Fitting a helical minibinder to thiamine-phosphate synthase

The starting design is an 87-residue minibinder that lays its second and third helices against a mostly loop-covered face of thiamine-phosphate synthase from Gammaproteobacteria.

Target: MNHIPLPVGGLYAITASCDNESVWLQRCEQILAGGASILQYRDKTASAVQRKQRALRLQRLCRSRQVPLLINDDLALAVEIGADGVHLGKNDPPFAVARQQLGKQAIIGVSCYNQLPLAQKAQAQGADYVAFGRFFSSTTKPEAILAPLELLTQARAQLNLPIVAIGGISVDNAMDLLTAGADFLAVIGTLFNAEKPQQVAAQLCECHLRTRSGQINVLDK

Starting binder: MSEIEKKKELKKKMKEEVEAVKEKIKSHPGLQNSEEYRHVKRVMRRVERYYDDDDDSEASLESMEQEFNQFLDAKEKFEKVIKKEKK

A model of the two together, with the target as the first chain:
């Protein structure tokens, strides 16, 4: 049983909903071709049968590119298909249950919102990464409480695991997060719903290359 | 040698190599911002999972070897950075 390991850093792509199955899969293929280092399957609208079918298709695609596939929330699905890991939020199964069912090799990530103490707790429980957000507002939710960039700098100094930044990320603001200390940039709509998802993915990956002296050796693997 | 004995020998080697890297981390605090320093610390945490409890039945020898090999690769890259810093 050989799980695909968590990479050092890079573009963390998250799927969005799409009514057309072939278009949905094509967008996933384009995002991976653009250089995504992780793909998370997140689907709030599909039936349980469709979710399994989609997850299995993504798993084959991700394995052909040596990209780990994570399942959002649904631990049972992740176990059933043998996914590389799971991403857990506040109301999801307890971390210990997920680790017991997925084993020591699996990638388990934890949402920590804007709170460093939650990330410290997740690290102590054995999480493989923590995610912070939302960092940037959207025009549709201008009053959202935003995480400050200083959170990333503090987390980088205090934690020994990868840090994922999420929420309102685009090519225009990606460098701010990477400079502040994020290892991964997690992107949903800006990437998945882009007119040319492969080009947007490549642009985001270029930001990683520009930010990190020496990181290019790891990404070129 | 039995699979159980192979796992016990591997756990012992994992622990020895992790302790050796911990000493190198302590002696090179100026490298704390390098990606190789951060990466070996992160992979080390994953290797510690295999020898910090006594439940030998939870992981296969094959998965333990895979995880340890990833750690050894991270260690080698960290050691190269140490050599560039005048060693």
């Amino acid at each position: 049983m050989n799980h695909i390991p968590l990479p050092v850093g890079g573009l963390y792509a998250i799927t969005a909903s799409c009514d057309n199955e072939s278009v949905w899969l094509q967008r996933c293929e384009q995002i991976l071709a653009g250089g995504a280092s992780i793909l998370q399957y997140r689907d709030k609208t599909a039936s349980a049968v469709q979710r399994k079918q989609r997850a299995l298709r993504l798993q084959r695609l991700c394995r052909s590119r040596q990209v780990p596939l994570l399942i959002n929330d649904d631990l049972a699905l992740a176990v059933e298909i043998g996914a590389d890991g799971v991403h857990l939020g506040k109301n999801d199964p307890p971390f210990a249950v997920a680790r017991q069912q997925l084993g020591k090799q699996a990638i388990i990530g934890v949402s920590c919102y804007n709170q460093l103490p939650l990330a410290q707790k997740a690290q102590a429980q054995g999480a493989d990464y923590v995610a912070f957000g939302r960092f940037f507002s959207s025009t549709t939710k201008p009053e959202a409480i935003l995480a400050p960039l200083e959170l990333l700098t503090q987390a980088r100094a205090q934690l020994n695991l990868p840090i994922v930044a999420i929420g309102g990320i685009s090519v225009d603001n990606a460098m701010d997060l990477l400079t502040a200390g994020a290892d991964f940039l997690a992107v949903i709509g800006t990437l998945f719903n882009a007119e040319k998802p492969q080009q947007v993915a490549a642009q985001l990956c270029e930001c990683h290359l520009r930010t990190r002296s020496g990181q290019i050796n790891v990404l070129d693997k | 040698m039995s699979e159980i004995e192979k796992k016990k020998e591997l756990k012992k080697k994992m622990k020895e190599e992790v302790e050796a890297v911990k000493e190198k981390i302590k002696s090179h605090p100026g490298l704390q911002n390098s990606e190789e320093y951060r990466h070996v610390k992160r992979v080390m945490r994953r290797v510690e999972r295999y020898y910090d409890d006594d439940d030998d039945s939870e992981a296969s020898l094959e998965s333990m070897e895979q995880e340890f090999n990833q750690f050894l690769d991270a260690k080698e890259k960290f050691e190269k950075v140490i050599k560039k810093e005048k060693k």

On helix 2, binder R38 and R42 form salt bridges with target D183, while R46 and R49 pair with target D128. Helix 3 lies along the target's N-terminal loop and Q105. All structures here are predicted, and every binding outcome is computed from them rather than measured. Each variant is compared with the parent, the best design up to that point.

The first substitution, E35→D, shortens a helix 2 side chain near the like-charged target D183. The variant is a poorer predicted binder. D35 gains a salt bridge with target R156, so the contacts do not explain the decline.

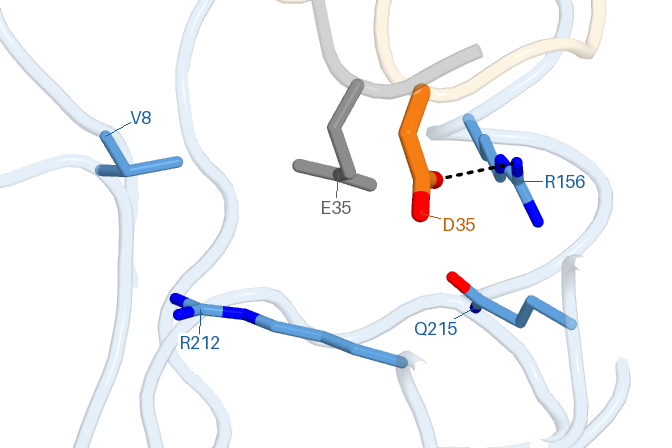
E35→D near target V8, R156, R212 and Q215, with the old side chain gray, the new one orange and target residues blue. Throughout, dashed lines are the polar contacts of just the one model drawn; a bond that most other predictions lack is treated as absent in the text.

Q66→L replaces a helix 3 glutamine that hydrogen-bonds to target Q105 and the backbone of H3. This is predicted to weaken binding. Leucine rests against target P5 but cannot make those bonds, which may be the cost. Binder R38 and R46 also lose their salt bridges.

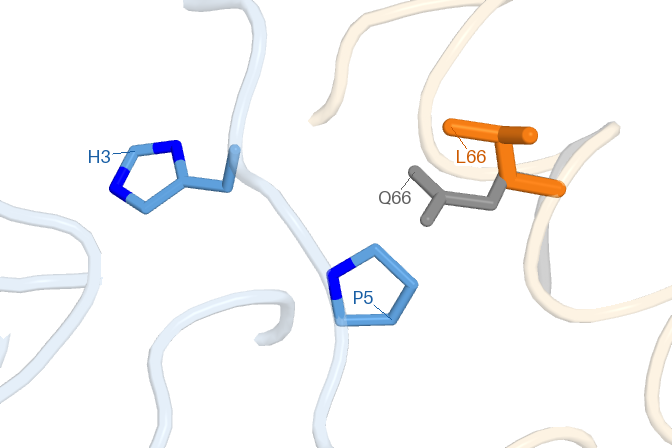
Q66→L beside target H3 and P5, with the parent laid onto the variant's pose.

In R46→K/R49→Q/D53→Y/E67→D, the two arginines are those that hold target D128 and nearby backbone, D53 pairs with target K104, and E67 grazes Q105. The variant is far less likely to bind, by the model, and has no reliable placement. Losing the arginines is a plausible cause, though the four changes cannot be separated.

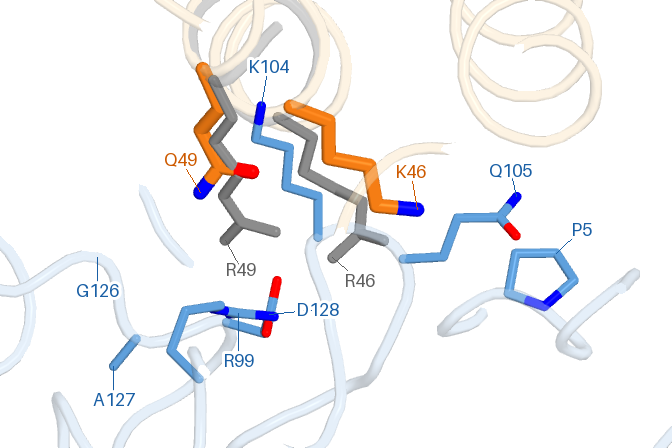
R49→Q and R46→K in the parent's pose, near target K104, Q105, G126 and D128.

R42→F changes a helix 2 arginine that lies against target L161 and P162 while pairing with D183. The result is a far better predicted binder and becomes the parent. The ring covers target N160, L161 and P162. This largely nonpolar patch probably suits an aromatic ring better than a charge, even at the price of a salt bridge.

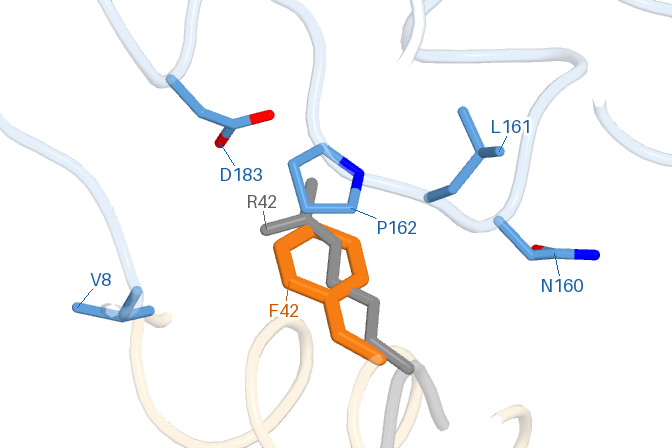
R42→F among target V8, N160, L161, P162 and D183.

Q66→R alters the glutamine that, in this parent, hydrogen-bonds to target Q105. By the model, the variant is less likely to bind. The pose shifts, and arginine settles against target P5. Like leucine, it gives up the bond to Q105, which may matter in this arrangement.

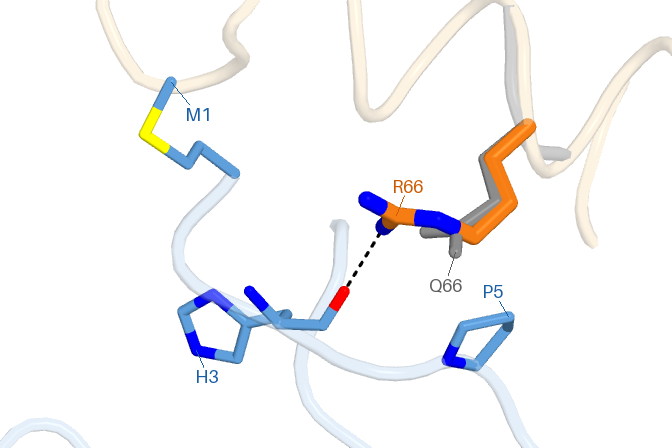
Q66→R near target M1, H3 and P5, with the parent laid onto the variant's pose.

Farther along helix 3, A74→E lengthens a residue with no consistent target contact. The substitution is predicted to strengthen binding and is carried forward. E74 reaches target V8, the pose shifts, and binder N33 and R38 gain hydrogen bonds to target R156. Since valine has no charge, the benefit may come from glutamate's reach or from the new seating.

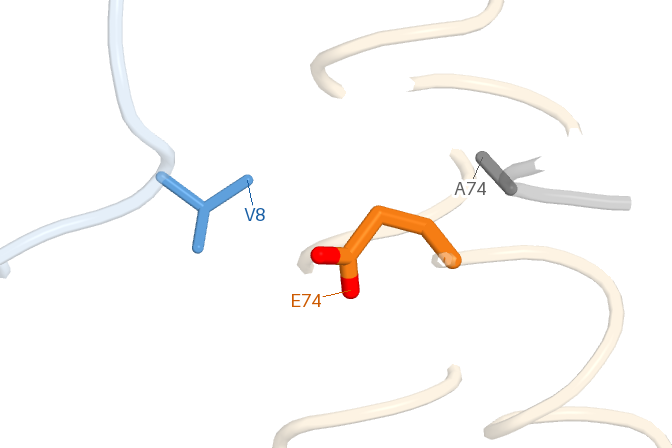
A74→E beside target V8.

A59→S adds a hydroxyl to a loop residue touching target Q105. Predicted binding is essentially unchanged, and the parent stays. Serine makes the same contact, suggesting that either small side chain fits.

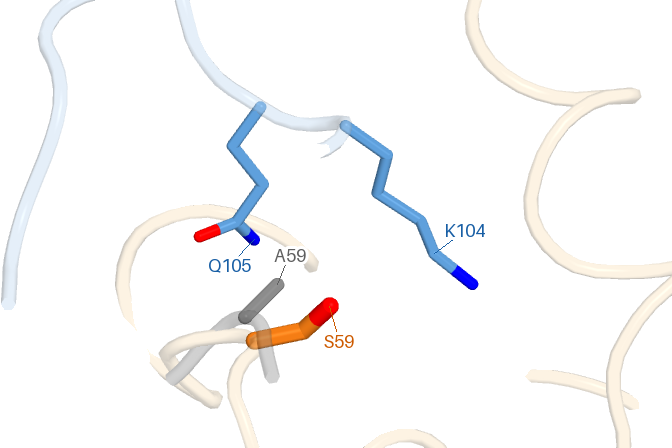
A59→S near target K104 and Q105.

E35→I/Y50→L/S60→D/S63→P spans both helices and the loop between them. In the parent, E35 pairs with target R156 but sits near D183, Y50 brushes Q105, S60 skims M1, N2 and Q105, and S63 hydrogen-bonds to the backbone of H3. The combination is more likely to bind, by the model, and takes over as parent.

L50 now nestles against target K104 and Q105, and P63 against H3 and Q105, while I35 and D60 make little or no contact. The backbones of binder D52 and S57 also gain hydrogen bonds to target K104. A closer fit around that lysine could explain the gain, but no single substitution can be credited.

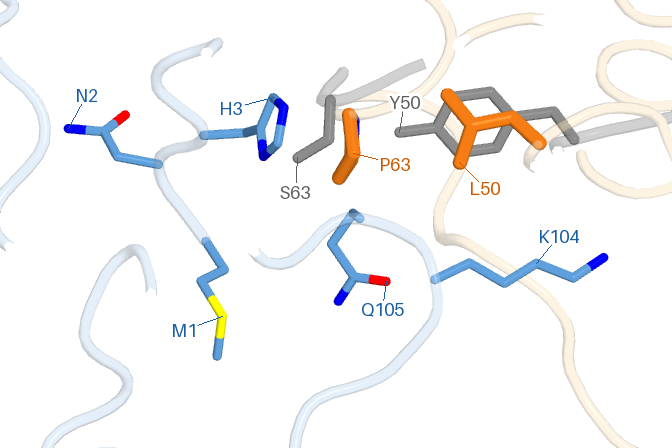
S63→P and Y50→L near target M1, N2, H3, K104 and Q105.

Next comes R38→H/R46→H/D54→E/E67→L. R38 engages target R156 and D183, R46 holds D128 and the Q105 backbone, D54 has no regular partner, and E67 lies against H3 and P5, hydrogen-bonding to H3. This is a far poorer predicted binder, which the model cannot position with confidence. Histidine is shorter than arginine and mostly neutral, so broken salt bridges are a likely contributor.

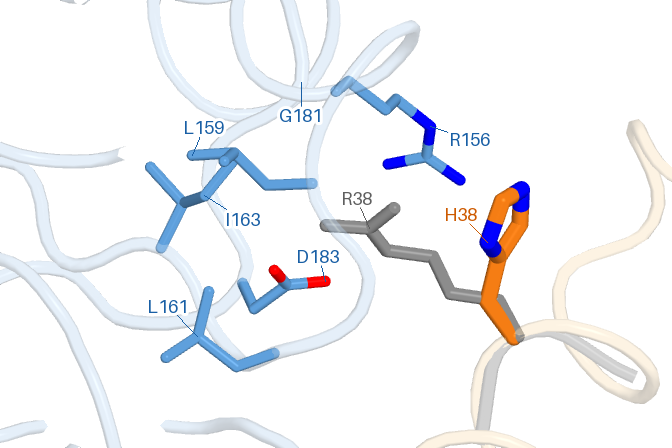
R38→H in the parent's pose, near target R156, L159, L161 and D183.

E67→Y changes that same helix 3 glutamate alone. Binding is predicted to weaken. Tyrosine touches target P5 and Q105 and hydrogen-bonds to the Q105 backbone, but both it and binder Q66 lose touch with H3. The new contacts apparently do not make up for that loss.

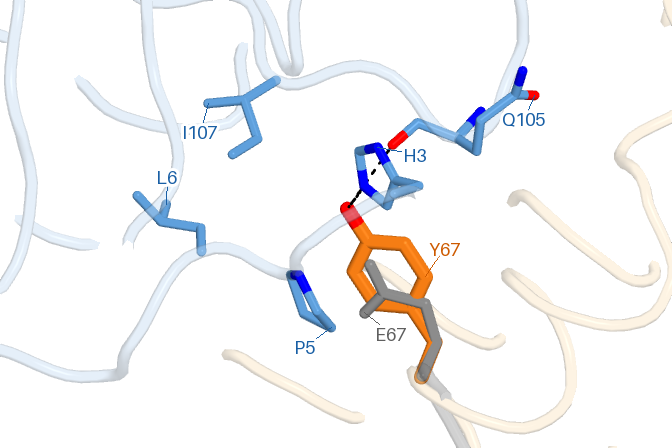
E67→Y among target H3, P5, L6, Q105 and I107.

V21→M sits in helix 1, where valine makes no lasting contact with the target. The variant is about as likely to bind, by the model, and is not kept. Methionine stays out of the interface too.

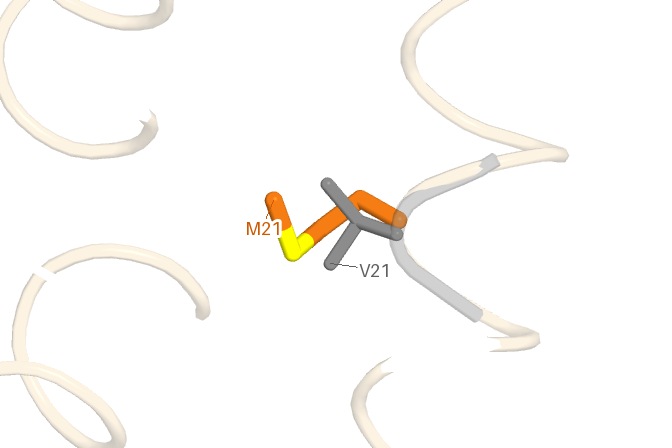
V21→M, with no target residue close enough to draw.

In F42→K/R46→Q/S57→D/P63→Q, the outgoing residues are the ring over target L161 and P162, an arginine paired with D128, a serine whose backbone bonds to K104, and the proline against H3 and Q105. Together the changes are predicted to weaken binding greatly, and no dependable pose emerges. Restoring a charge at position 42 probably hurts, given the earlier gain from phenylalanine, but the other changes may share the blame.

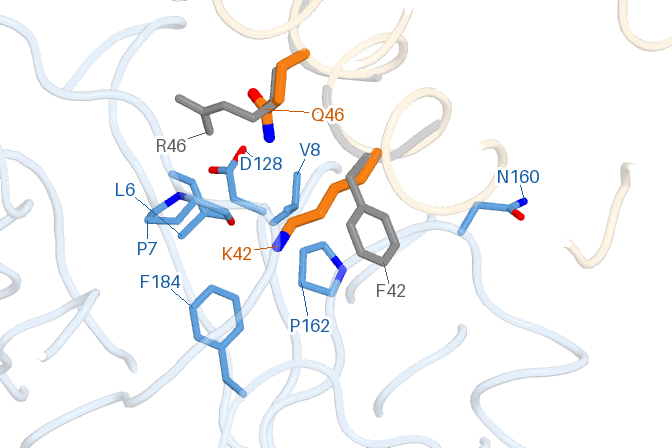
F42→K and R46→Q in the parent's pose, near target V8, D128, N160 and P162.

V43→W enlarges a helix 2 residue that only grazes target V8. The model rates this variant far less likely to bind and finds no convincing placement for it. Tryptophan may be too bulky here, crowding either the target's N-terminal loop or the binder's own helices.

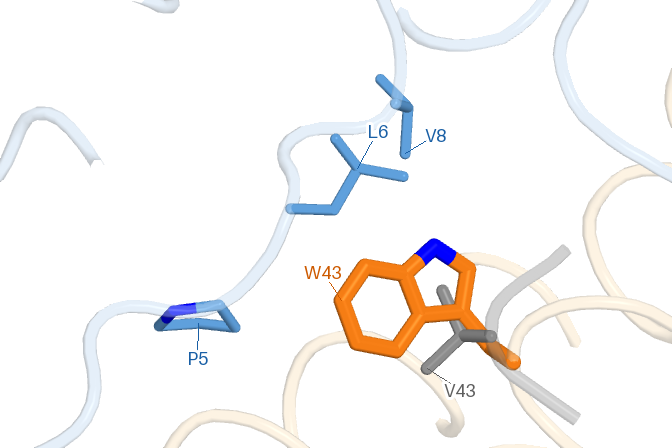
V43→W in the region of target P5, L6 and V8.

Q66→T returns to a glutamine that now simply leans against target H3 and P5. It makes a comparable predicted binder, so the parent stands. Threonine keeps both contacts, and unlike the earlier substitutions here, it has no glutamine hydrogen bond to give up. Binder R46 trades its bonds to target D128 and Q105 for one to the L6 backbone, suggesting some freedom in its partners.

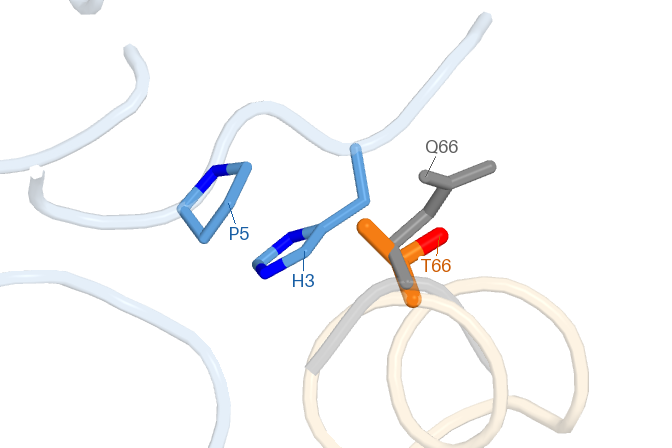
Q66→T beside target H3 and P5.

R45→V replaces a helix 2 arginine that hydrogen-bonds to the backbones of target Q123 and A127 and rests against L161. The predicted weakening of binding is large. Valine has no stable target contact, and binder L50, D52 and S57 lose their hold on target K104. Arginine's length and hydrogen-bond donors seem to secure more than its own site.

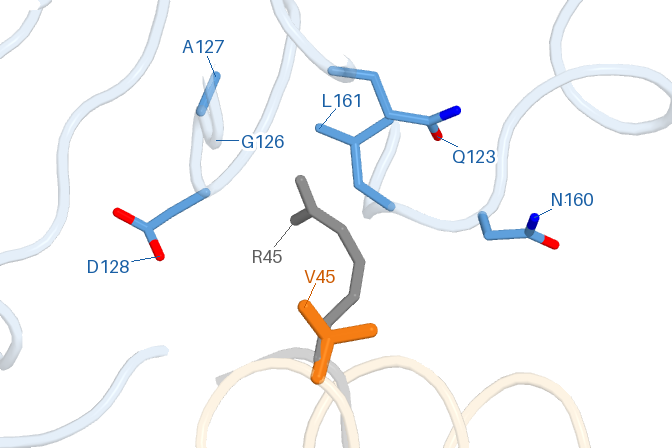
R45→V near target Q123, G126, A127, D128, N160 and L161.

R49→S removes an arginine that pairs with target D128 and hydrogen-bonds to the backbones of K104 and G126, despite the like-charged R99 nearby. The variant is a much poorer predicted binder. Serine makes no steady contact, the pose shifts, and binder K41 and R45 lose their original hydrogen bonds. R49 probably helps set the position of helix 2 by tying neighboring target loops together.

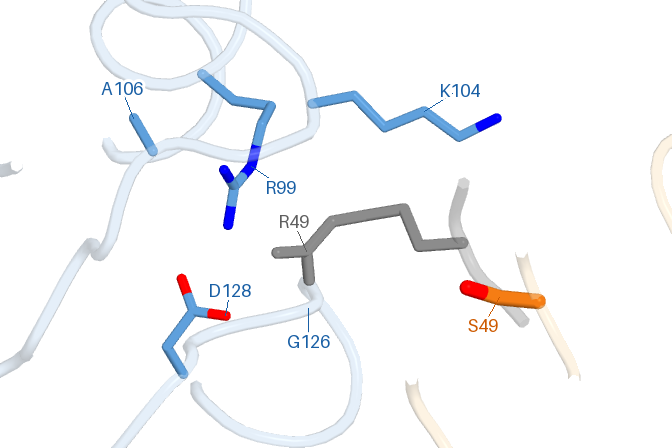
R49→S near target R99, K104, A106, G126 and D128.

The best design carries E35→I/R42→F/Y50→L/S60→D/S63→P/A74→E. It is a far better predicted binder than the start, and its interface is modelled with confidence.

Final binder: MSEIEKKKELKKKMKEEVEAVKEKIKSHPGLQNSIEYRHVKFVMRRVERLYDDDDDSEADLEPMEQEFNQFLDEKEKFEKVIKKEKK

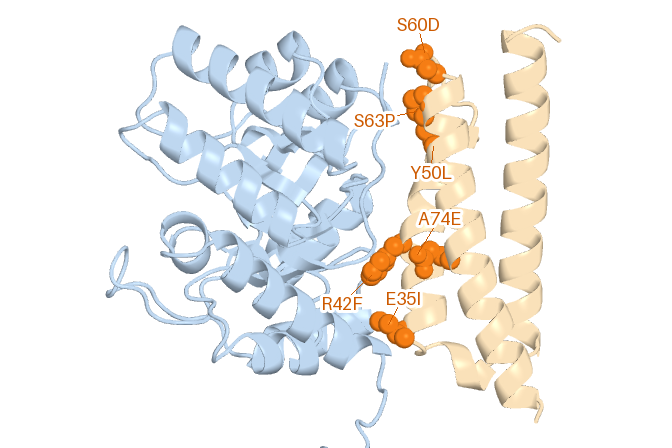
The final complex, with the target pale blue, the binder pale orange and side chains that differ from the start as orange spheres.

For this target, the predictions favor a helix 2 that combines an aromatic ring with long, positive side chains. Binder F42 covers the patch around target L161 and P162, while R45 and R49 reach the backbone of target Q123, A127, K104 and G126, with R49 also pairing with D128. Binder R38 and R46, facing target D183 and D128, look worth keeping, though they were replaced only in combinations.

On helix 3, the predictions favor glutamate at binder position 67 against target H3 and at 74 against V8, with glutamine or threonine at 66. Nonpolar L50 and P63 fit beside target Q105, but are supported only as part of a group. The changes the model disfavors include short side chains at binder positions 45 and 49, a positive charge at 42, and bulky aromatics at 43 or 67.